# Fitting a helical minibinder to a formyltransferase

The target is phosphoribosylglycinamide formyltransferase, an enzyme of purine biosynthesis, from an unclassified gammaproteobacterium. The site combines a short helix near its N-terminus, where greasy side chains sit among lysines, with a neighbouring patch rich in aspartate and lysine. Nothing here was measured: all structures and effects on binding are predictions.

Target sequence: MVILQNLQTKKKFLMGKMKAVVLLSGNGSNFKNILDRIKDGYLNMEICAVISDNEKAYGLQRAKDENIKTFSLKDNINDDLNKFLDKIDLDLIILAGYMKILPPDIVDKYNGKILNIHPSLLPKYKGMNTHQRVIEDKESFHGATVHFVTDKLDGGPLILQQKISVDAKDTAETLKEKVHCAEYSIYPLVIKWYIDGLLEQSENNFLFKGEKIESPIQDISNIK

Starting binder, 90 residues: MSDEELDELYEEFMEEALEALKKIFEKYSKKTEDEEIKESMEEKYEELEKNIKELVMLMKIYKEFKDFESLEEFLEEFVELVEEKFKKFQ

Structure prediction before any mutation:
């Protein structure tokens, strides 16, 4: 019944379930959360493989425990990644704690099909160690940002941000946990928008619900 | 249109979609020499073939498309999506 309600649903039925890979360098907490949202039916998609630049990343063990294919990148990251991805019926690349730069030809080939989450209110606190830097600067707010990854110098369009409060007693560790909670809320939501066809590329623009993305959505009501 | 006329229309859609799928698959499979990539393409081909047949079964049950023009537009969009999918295996 639901499958035949509209043209978009019929196209999704024909083309099959969305297939993604996850790239990570460490623990894989966002990967675990995304996998949980697949298991409970929120995300109608499949994770075909988990790929890491670190063969010891715990995220790889999480994937193995779920019988999800794993792949460790070696010295020639560009060749290894291209060869692996070429063998997959792939719709989406999800960066979730991946600490390396994607090869430019991968970014070009998968333009409009690469998402990343960053633990700050971009454009503030680009780069690493955001929680400690926020504490040291005595910021009142912190957060997470989901964005497209493109070949542009400043990265891709910012899609959705979640702001959190920084309390006077927060440490980098307590703040990290608060940001994780925000990430667990917004990353599956943006991925669902992608699955539902609400995020798309048209020429040189990225669109949400048919409108050009000029600035990230900051709807705090989605947090609760 | 009668239910029998609609069912015939849906069968014609299925035949055209399966033929287009086959032509597209063969076009891109010939360009690919890597056996693992060919195997992935074959798996996708079989998935799409199954999905076309299942959708037509649902169309016959629910009579979702009532005219030739709307079904033709849907076929054209499907062909574009299939072309894009198999081109990616390059």
């Amino acid at each position: 019944m639901v499958i035949l309600q509209n043209l978009q649903t019929k196209k999704k039925f024909l083309m099959g379930k969305m297939k993604a890979v996850v790239l990570l360098s460490g623990n894989g907490s966002n990967f675990k959360n995304i996998l949980d949202r697949i298991k409970d039916g929120y995300l109608n998609m499949e994770i075909c493989a988990v790929i890491s630049d670190n063969e010891k990343a715990y995220g790889l063990q999480r994937a193995k425990d779920e019988n999800i294919k794993t792949f460790s990148l070696k010295d020639n990251i560009n060749d290894d990644l291209n060869k692996f991805l070429d063998k997959i019926d792939l719709d989406l690349i999800i960066l979730a704690g991946y600490m390396k730069i994607l090869p430019p030809d991968i970014v070009d080939k998968y333009n409009g099909k690469i998402l990343n989450i960053h633990p700050s209110l971009l454009p503030k606190y680009k780069g690493m160690n955001t929680h400690q830097r926020v504490i040291e600067d005595k910021e009142s707010f912190h957060g997470a940002t989901v964005h497209f990854v493109t070949d542009k110098l400043d990265g891709g369009p910012l899609i959705l941000q979640q702001k959190i409060s920084v309390d006077a007693k927060d440490t980098a560790e307590t703040l990290k946990e608060k940001v994780h909670c925000a990430e667990y809320s917004i990353y599956p939501l943006v991925i669902k928008w992608y699955i539902d066809g609400l995020l798309e590329q048209s020429e040189n623009n990225f669109l949400f619900k048919g409108e050009k993305i000029e600035s990230p959505i900051q709807d705090i009501s989605n947090i609760k | 249109m009668s239910d029998e006329e609609l069912d015939e229309l849906y069968e014609e859609f299925m035949e055209e979609a399966l033929e287009a799928l086959k032509k597209i698959f063969e076009k891109y499979s010939k360009k690919t020499e890597d056996e693992e990539i060919k195997e992935s393409m074959e798996e996708k081909y079989e998935e799409l073939e199954k999905n076309i047949k299942e959708l037509v079964m649902l169309m016959k049950i629910y009579k979702e498309f009532k005219d030739f023009e709307s079904l033709e537009e849907f076929l054209e969009e499907f062909v574009e999506l299939v072309e894009e999918k198999f081109k990616k295996f390059q």

The binder's second and third helices faced the site. A script chose substitutions in the binder, and each design was compared with the best so far, called the template.

## The rim and the target's N-terminal helix

The first design was A17S+K88R. Binder A17 had no steady contact, while K88 lay against target K113 and hydrogen bonded to the backbone of target K109. With both installed, the binder was predicted to be superior, and it became the template. R88 kept those partners and also packed on target Y110, while S17 stayed clear of the target. Arginine's broader tip may have covered the rim better, though neither substitution was tried alone.

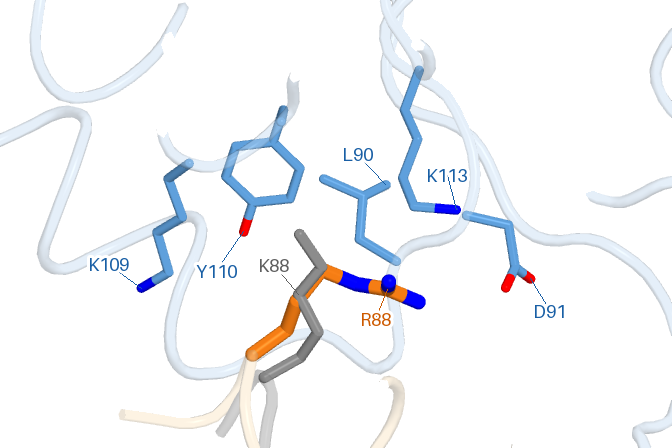
K88R near target K109, Y110 and K113, with the old side chain gray, the new one orange and target residues blue. Each close-up shows one of several predicted models, with close polar atoms joined by dashes; the discussion ignores those that don't recur across predictions.

Next came E47A+E64N+F74Y. Binder E47 sat near the like charge of target D89, E64 formed a salt bridge with target K10, and F74 nestled among target L7, K10, K11 and L14. The predicted call: much weaker binding. A47 had no steady partner and N64 lost the bridge. Y74 kept its packing and added backbone hydrogen bonds to target K10 and K11, but these evidently did not offset the costs, perhaps the lost charge pair or a hydroxyl in greasy surroundings.

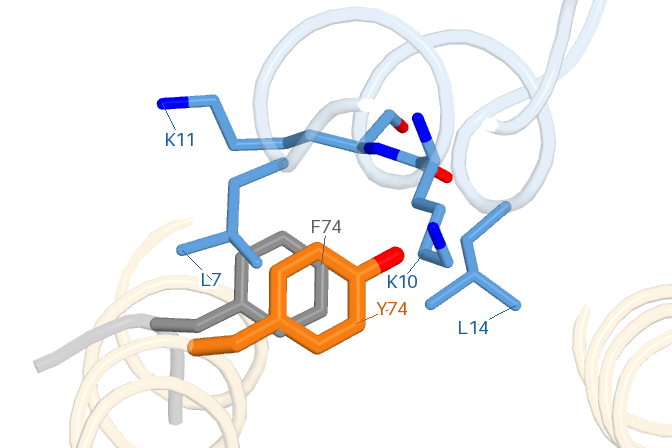
F74Y among target L7, K10, K11 and L14.

E64R changed only the glutamate that rested on target L4 and paired with target K10. This variant was dropped, as it was expected to bind worse. R64 merely grazed target M1. Like asparagine before it, arginine could not supply a negative partner for the lysine, which probably explains the loss.

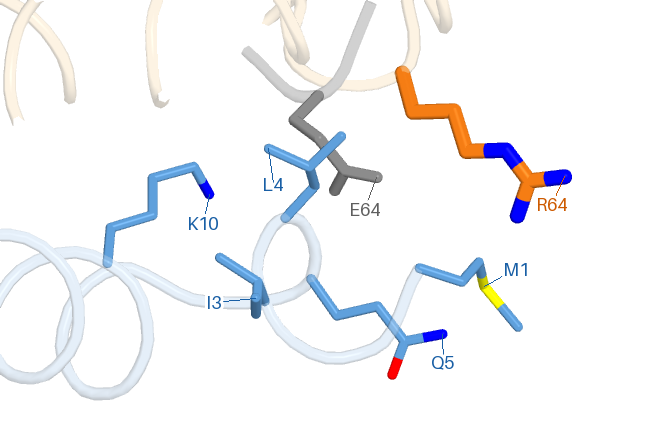
E64R near target M1, L4 and K10.

In K85I+Q90R, binder K85 had bridged target D89 and D91, and terminal Q90 had made a backbone hydrogen bond to target K109. The pair gave a far inferior binder in the prediction, and no reliable bound arrangement emerged. Without contacts to inspect, one can only suspect that removing the positive charge between the aspartates did much of the harm.

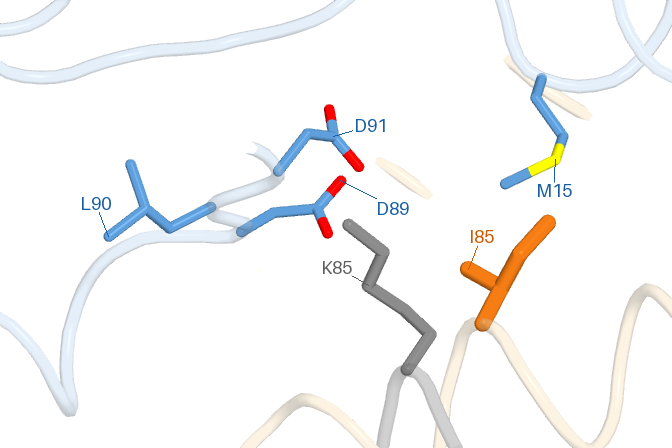
K85I beside target M15, D89 and D91.

L55Y+L58F+L81F made three leucines aromatic. Binder L55 had touched target F13 and L14, L58 target L4 and F13, and L81 target K11 and M15. Modelled binding fell sharply. Y55 lay on target K10 and L14, F58 only brushed target F13, and F81 retained just target M15. Binder K44 also lost its hydrogen bond to the target M15 backbone. So much added bulk may have kept the helices from seating properly.

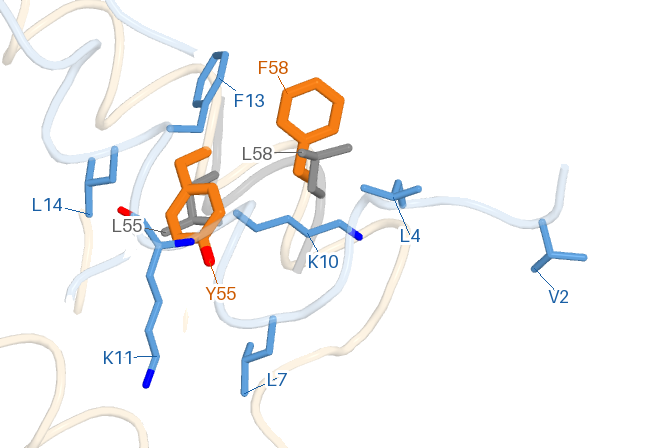
L55Y and L58F facing target L4, K10, F13 and L14.

The following design was E36D+L55I+I61F. Binder E36 paired with target K87, L55 rested on target F13 and L14, and I61 had no lasting contact. It was set aside, with weaker binding predicted. D36 kept the salt bridge, I55 additionally reached target L4 and K10, and F61 stayed off the target. Binder R88 slipped off target Y110, but the contacts offer no clear explanation.

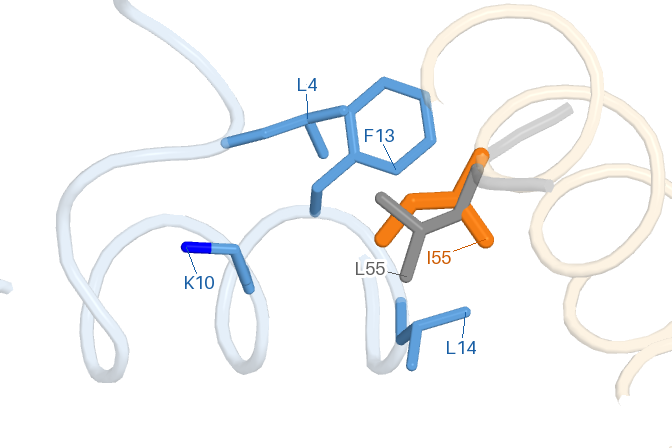
L55I beside target L4, K10, F13 and L14.

## The middle of the binder's second helix

K44R+L55F+Y62D came next. Binder K44 bonded to the target M15 backbone and bridged target D89, L55 lay on target F13 and L14, and Y62 touched target M1. With these in place, the binder was computed to be superior and took over as the template. R44 kept the earlier interactions and added a salt bridge to target D91. F55 spread across target L4, K10, F13 and L14, while D62 scarcely met target I3. Arginine can spread its charge between neighbouring carboxylates, and a phenyl ring suits a broad greasy surface, so either or both may have helped.

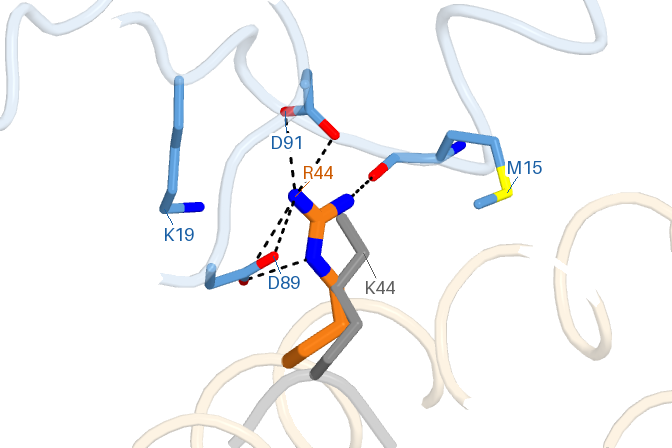
K44R among target M15, K19, D89 and D91.

N51G+E54N altered two residues facing the target helix. Binder N51 packed on target L14 and hydrogen bonded to its backbone, and E54 leaned on target F13. The forecast was a large drop in binding. N54 still touched target F13, but G51 hardly reached the surface, and binder E47 lost a hydrogen bond to the target K17 backbone. Glycine removes the bonding side chain and also tends to loosen a helix.

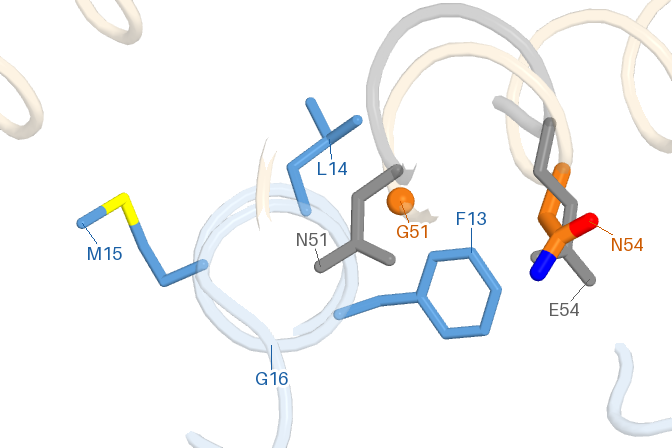
N51G and E54N opposite target F13, L14 and M15.

N51G+I61L paired the same replacement of N51, the partner of target L14, with a change to I61, which in this template touched target M1. The variant was predicted to bind worse and was discarded. L61 kept its contact, while G51 again lost the hydrogen bond and most of its packing. The shared glycine was the likeliest culprit in both designs.

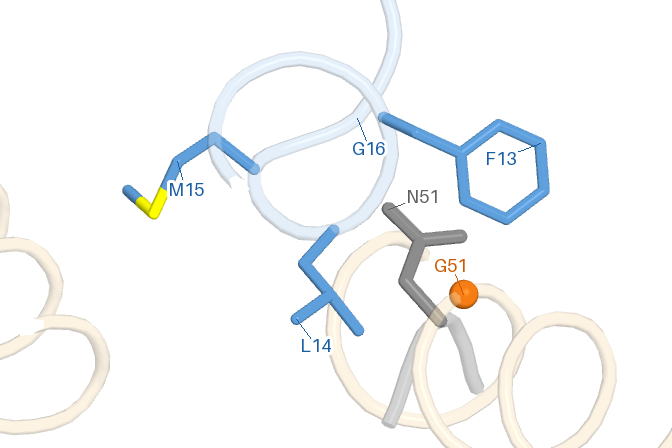
N51G next to target F13, L14 and M15.

In S40H+R44K, binder S40 had hydrogen bonded to the target K87 backbone, and R44 had engaged target M15, D89 and D91. These substitutions yielded an inferior binder in the model. H40 packed on target K87 without the hydrogen bond, and K44 no longer reached target D91. That fits a preference for arginine at 44, although the histidine could share the blame.

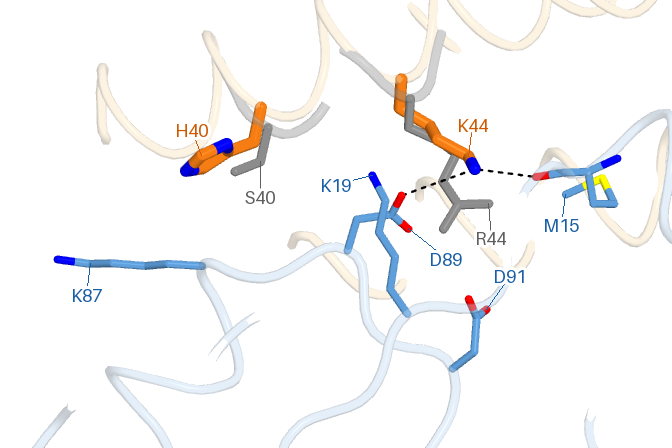
R44K and S40H near target M15, K87, D89 and D91.

## The interface edges and the target helix face

I37V shortened a binder side chain lying on target D86 and K87. The predicted call: about the same binding, so the template stayed. V37 held on to target K87 alone, suggesting that the contact with target D86 was worth little.

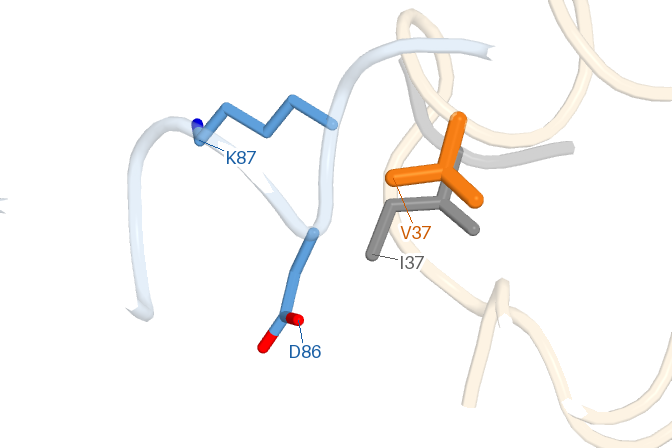
I37V beside target D86 and K87.

F74E+K85L changed the ring among target L7, K10, K11 and L14, along with the lysine that bridged target D89 and D91 and bonded to the target L90 backbone. This one was dropped, with far poorer binding expected. E74 made only glancing contacts, despite the nearby lysines. L85 touched target M15 but lost the polar interactions. Putting charge on a greasy patch and grease beside an acidic one probably hurt at both places.

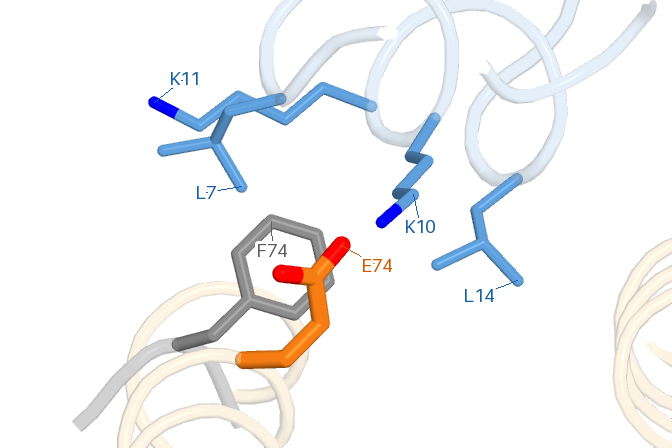
F74E facing target L7, K10, K11 and L14.

D62L replaced an aspartate that only skimmed target I3. With leucine installed, the binder came out about equivalent in the prediction, and D62 was retained. L62 just brushed target L4. This position seemed too peripheral for its chemistry to matter much.

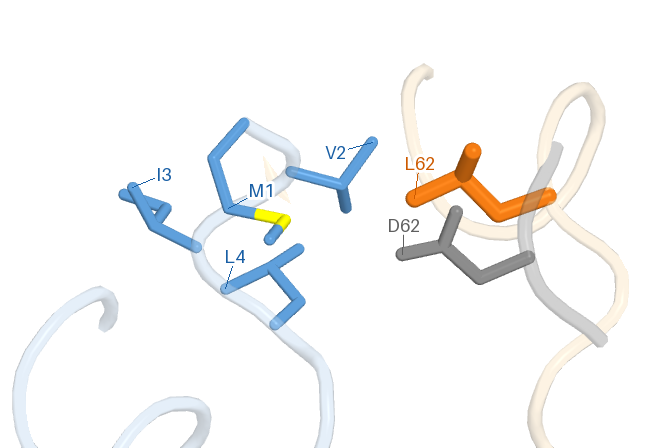
D62L near target M1, I3 and L4.

R44Y+F55L changed the arginine holding target M15, D89 and D91 and the ring covering target L4, K10, F13 and L14. Predicted binding was greatly reduced, and the complex could not be placed with confidence. Since earlier templates had accommodated L55, suspicion falls mainly on Y44, which has no positive charge to offer the aspartates.

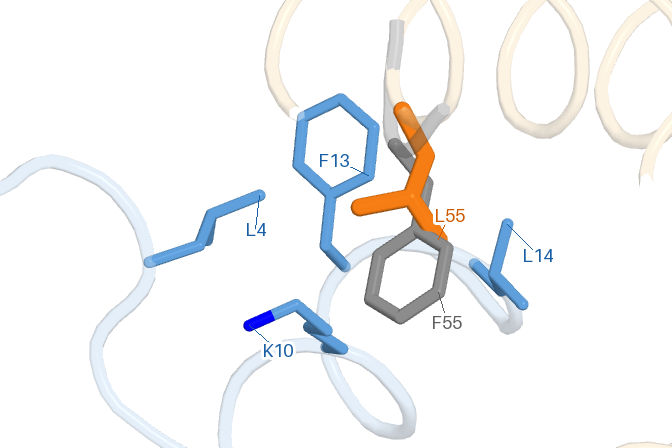
F55L opposite target L4, K10, F13 and L14.

## Around the target's M15

L48I reshaped a binder side chain that packed on target M15. The variant was a keeper, predicted to bind better, and became the template. I48 still touched that methionine, and binder V82 and K85 now joined it there. At the edge, binder E36 and S40 lost their polar links to target K87, and I37 left target D86. Isoleucine branches closer to the backbone, which may have let the helices close more snugly around the methionine.

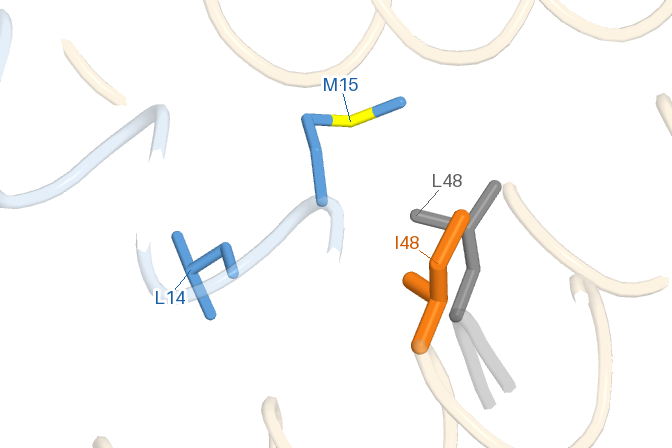
L48I beside target L14 and M15.

Then came E54K+L81M+Q90N. Binder E54 touched target F13, L81 lay on target K11 and M15, and Q90 by now had no steady partner. Computed binding was essentially unchanged, and the template stood. K54 and M81 kept the same partners, and N90 remained free. Position 54 probably packed through its carbon chain, with charge mattering little, and methionine seemed a fair stand-in for leucine.

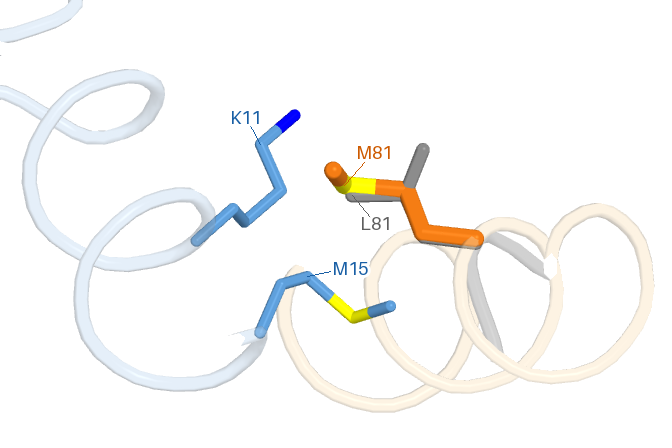
L81M against target K11 and M15.

In A20G+I37V+K85R, binder A20 had no steady contact and I37 touched target K87. K85 packed on target M15, bridged target D89 and D91, and bonded to the target L90 backbone. Together the substitutions made an inferior binder, as modelled. V37 kept its contact and G20 made none, while R85 kept the bridges but lost the backbone bond. As I37V had been neutral earlier, the arginine or a helix-weakening glycine seemed more likely responsible.

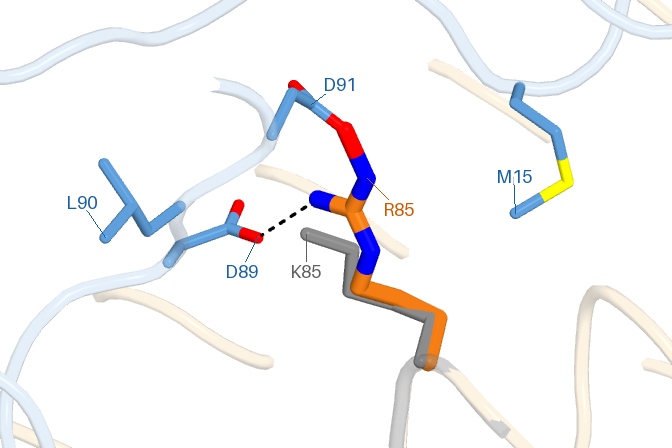
K85R among target M15, D89, L90 and D91.

L81M+K85R changed the leucine on target K11 and M15 and the same lysine linking target M15, D89, L90 and D91. It was rejected, with weaker binding predicted. M81 kept its partners, and R85 kept the bridges and the backbone bond while packing more widely, so the contacts do not explain the decline. Still, L81M had been tolerated in other company and both R85 designs fell behind, hinting that the slimmer lysine fitted better.

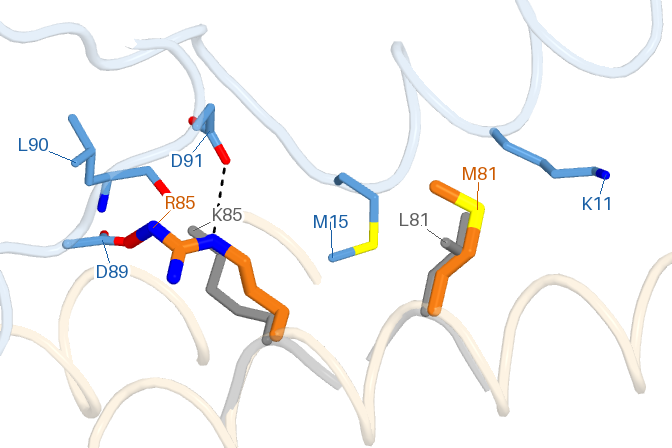
K85R and L81M near target K11, M15, D89 and D91.

## What this target wants

The best design carried A17S+K44R+L48I+L55F+Y62D+K88R. It was predicted to bind far better than the starting binder, with a confidently modelled interface.

Final binder: MSDEELDELYEEFMEESLEALKKIFEKYSKKTEDEEIKESMEERYEEIEKNIKEFVMLMKIDKEFKDFESLEEFLEEFVELVEEKFKRFQ

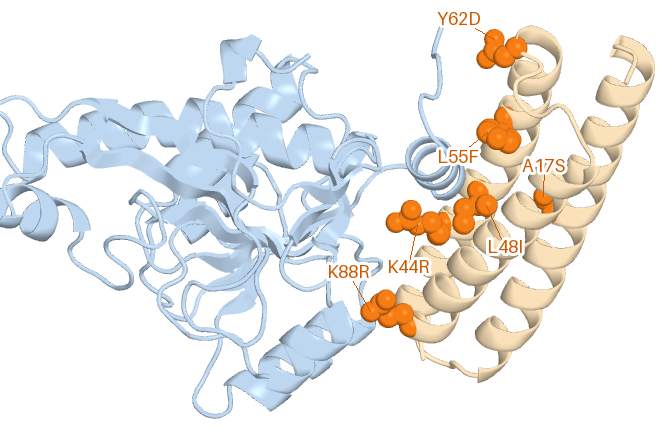
The whole final complex, with the target pale blue, the binder pale orange and side chains that differ from the start as orange spheres.

The predictions favor nonpolar cover for the target's N-terminal helix. Binder F55, F65 and F74 covered the face formed by target L7, K10, F13 and L14, while binder I48, F78, L81 and V82 surrounded target M15. Shape appeared to count, since isoleucine beat leucine at 48.

Beside that core, they favor positive charges facing target D89 and D91, most plausibly arginine at binder position 44 and lysine at 85. They also favor glutamate at 64 for target K10 and asparagine at 51 to hydrogen bond to the target helix backbone. Binder R88 at the rim was part of a predicted gain, while positions 37 and 62 tolerated the single changes tried.

The predictions argue against a positive charge at 64 and, less directly because these came in combinations, against uncharged residues at 44 or 85, glycine at 51, polar groups at 74 and several new aromatic rings at once. Extra contacts alone did not guarantee better predicted binding.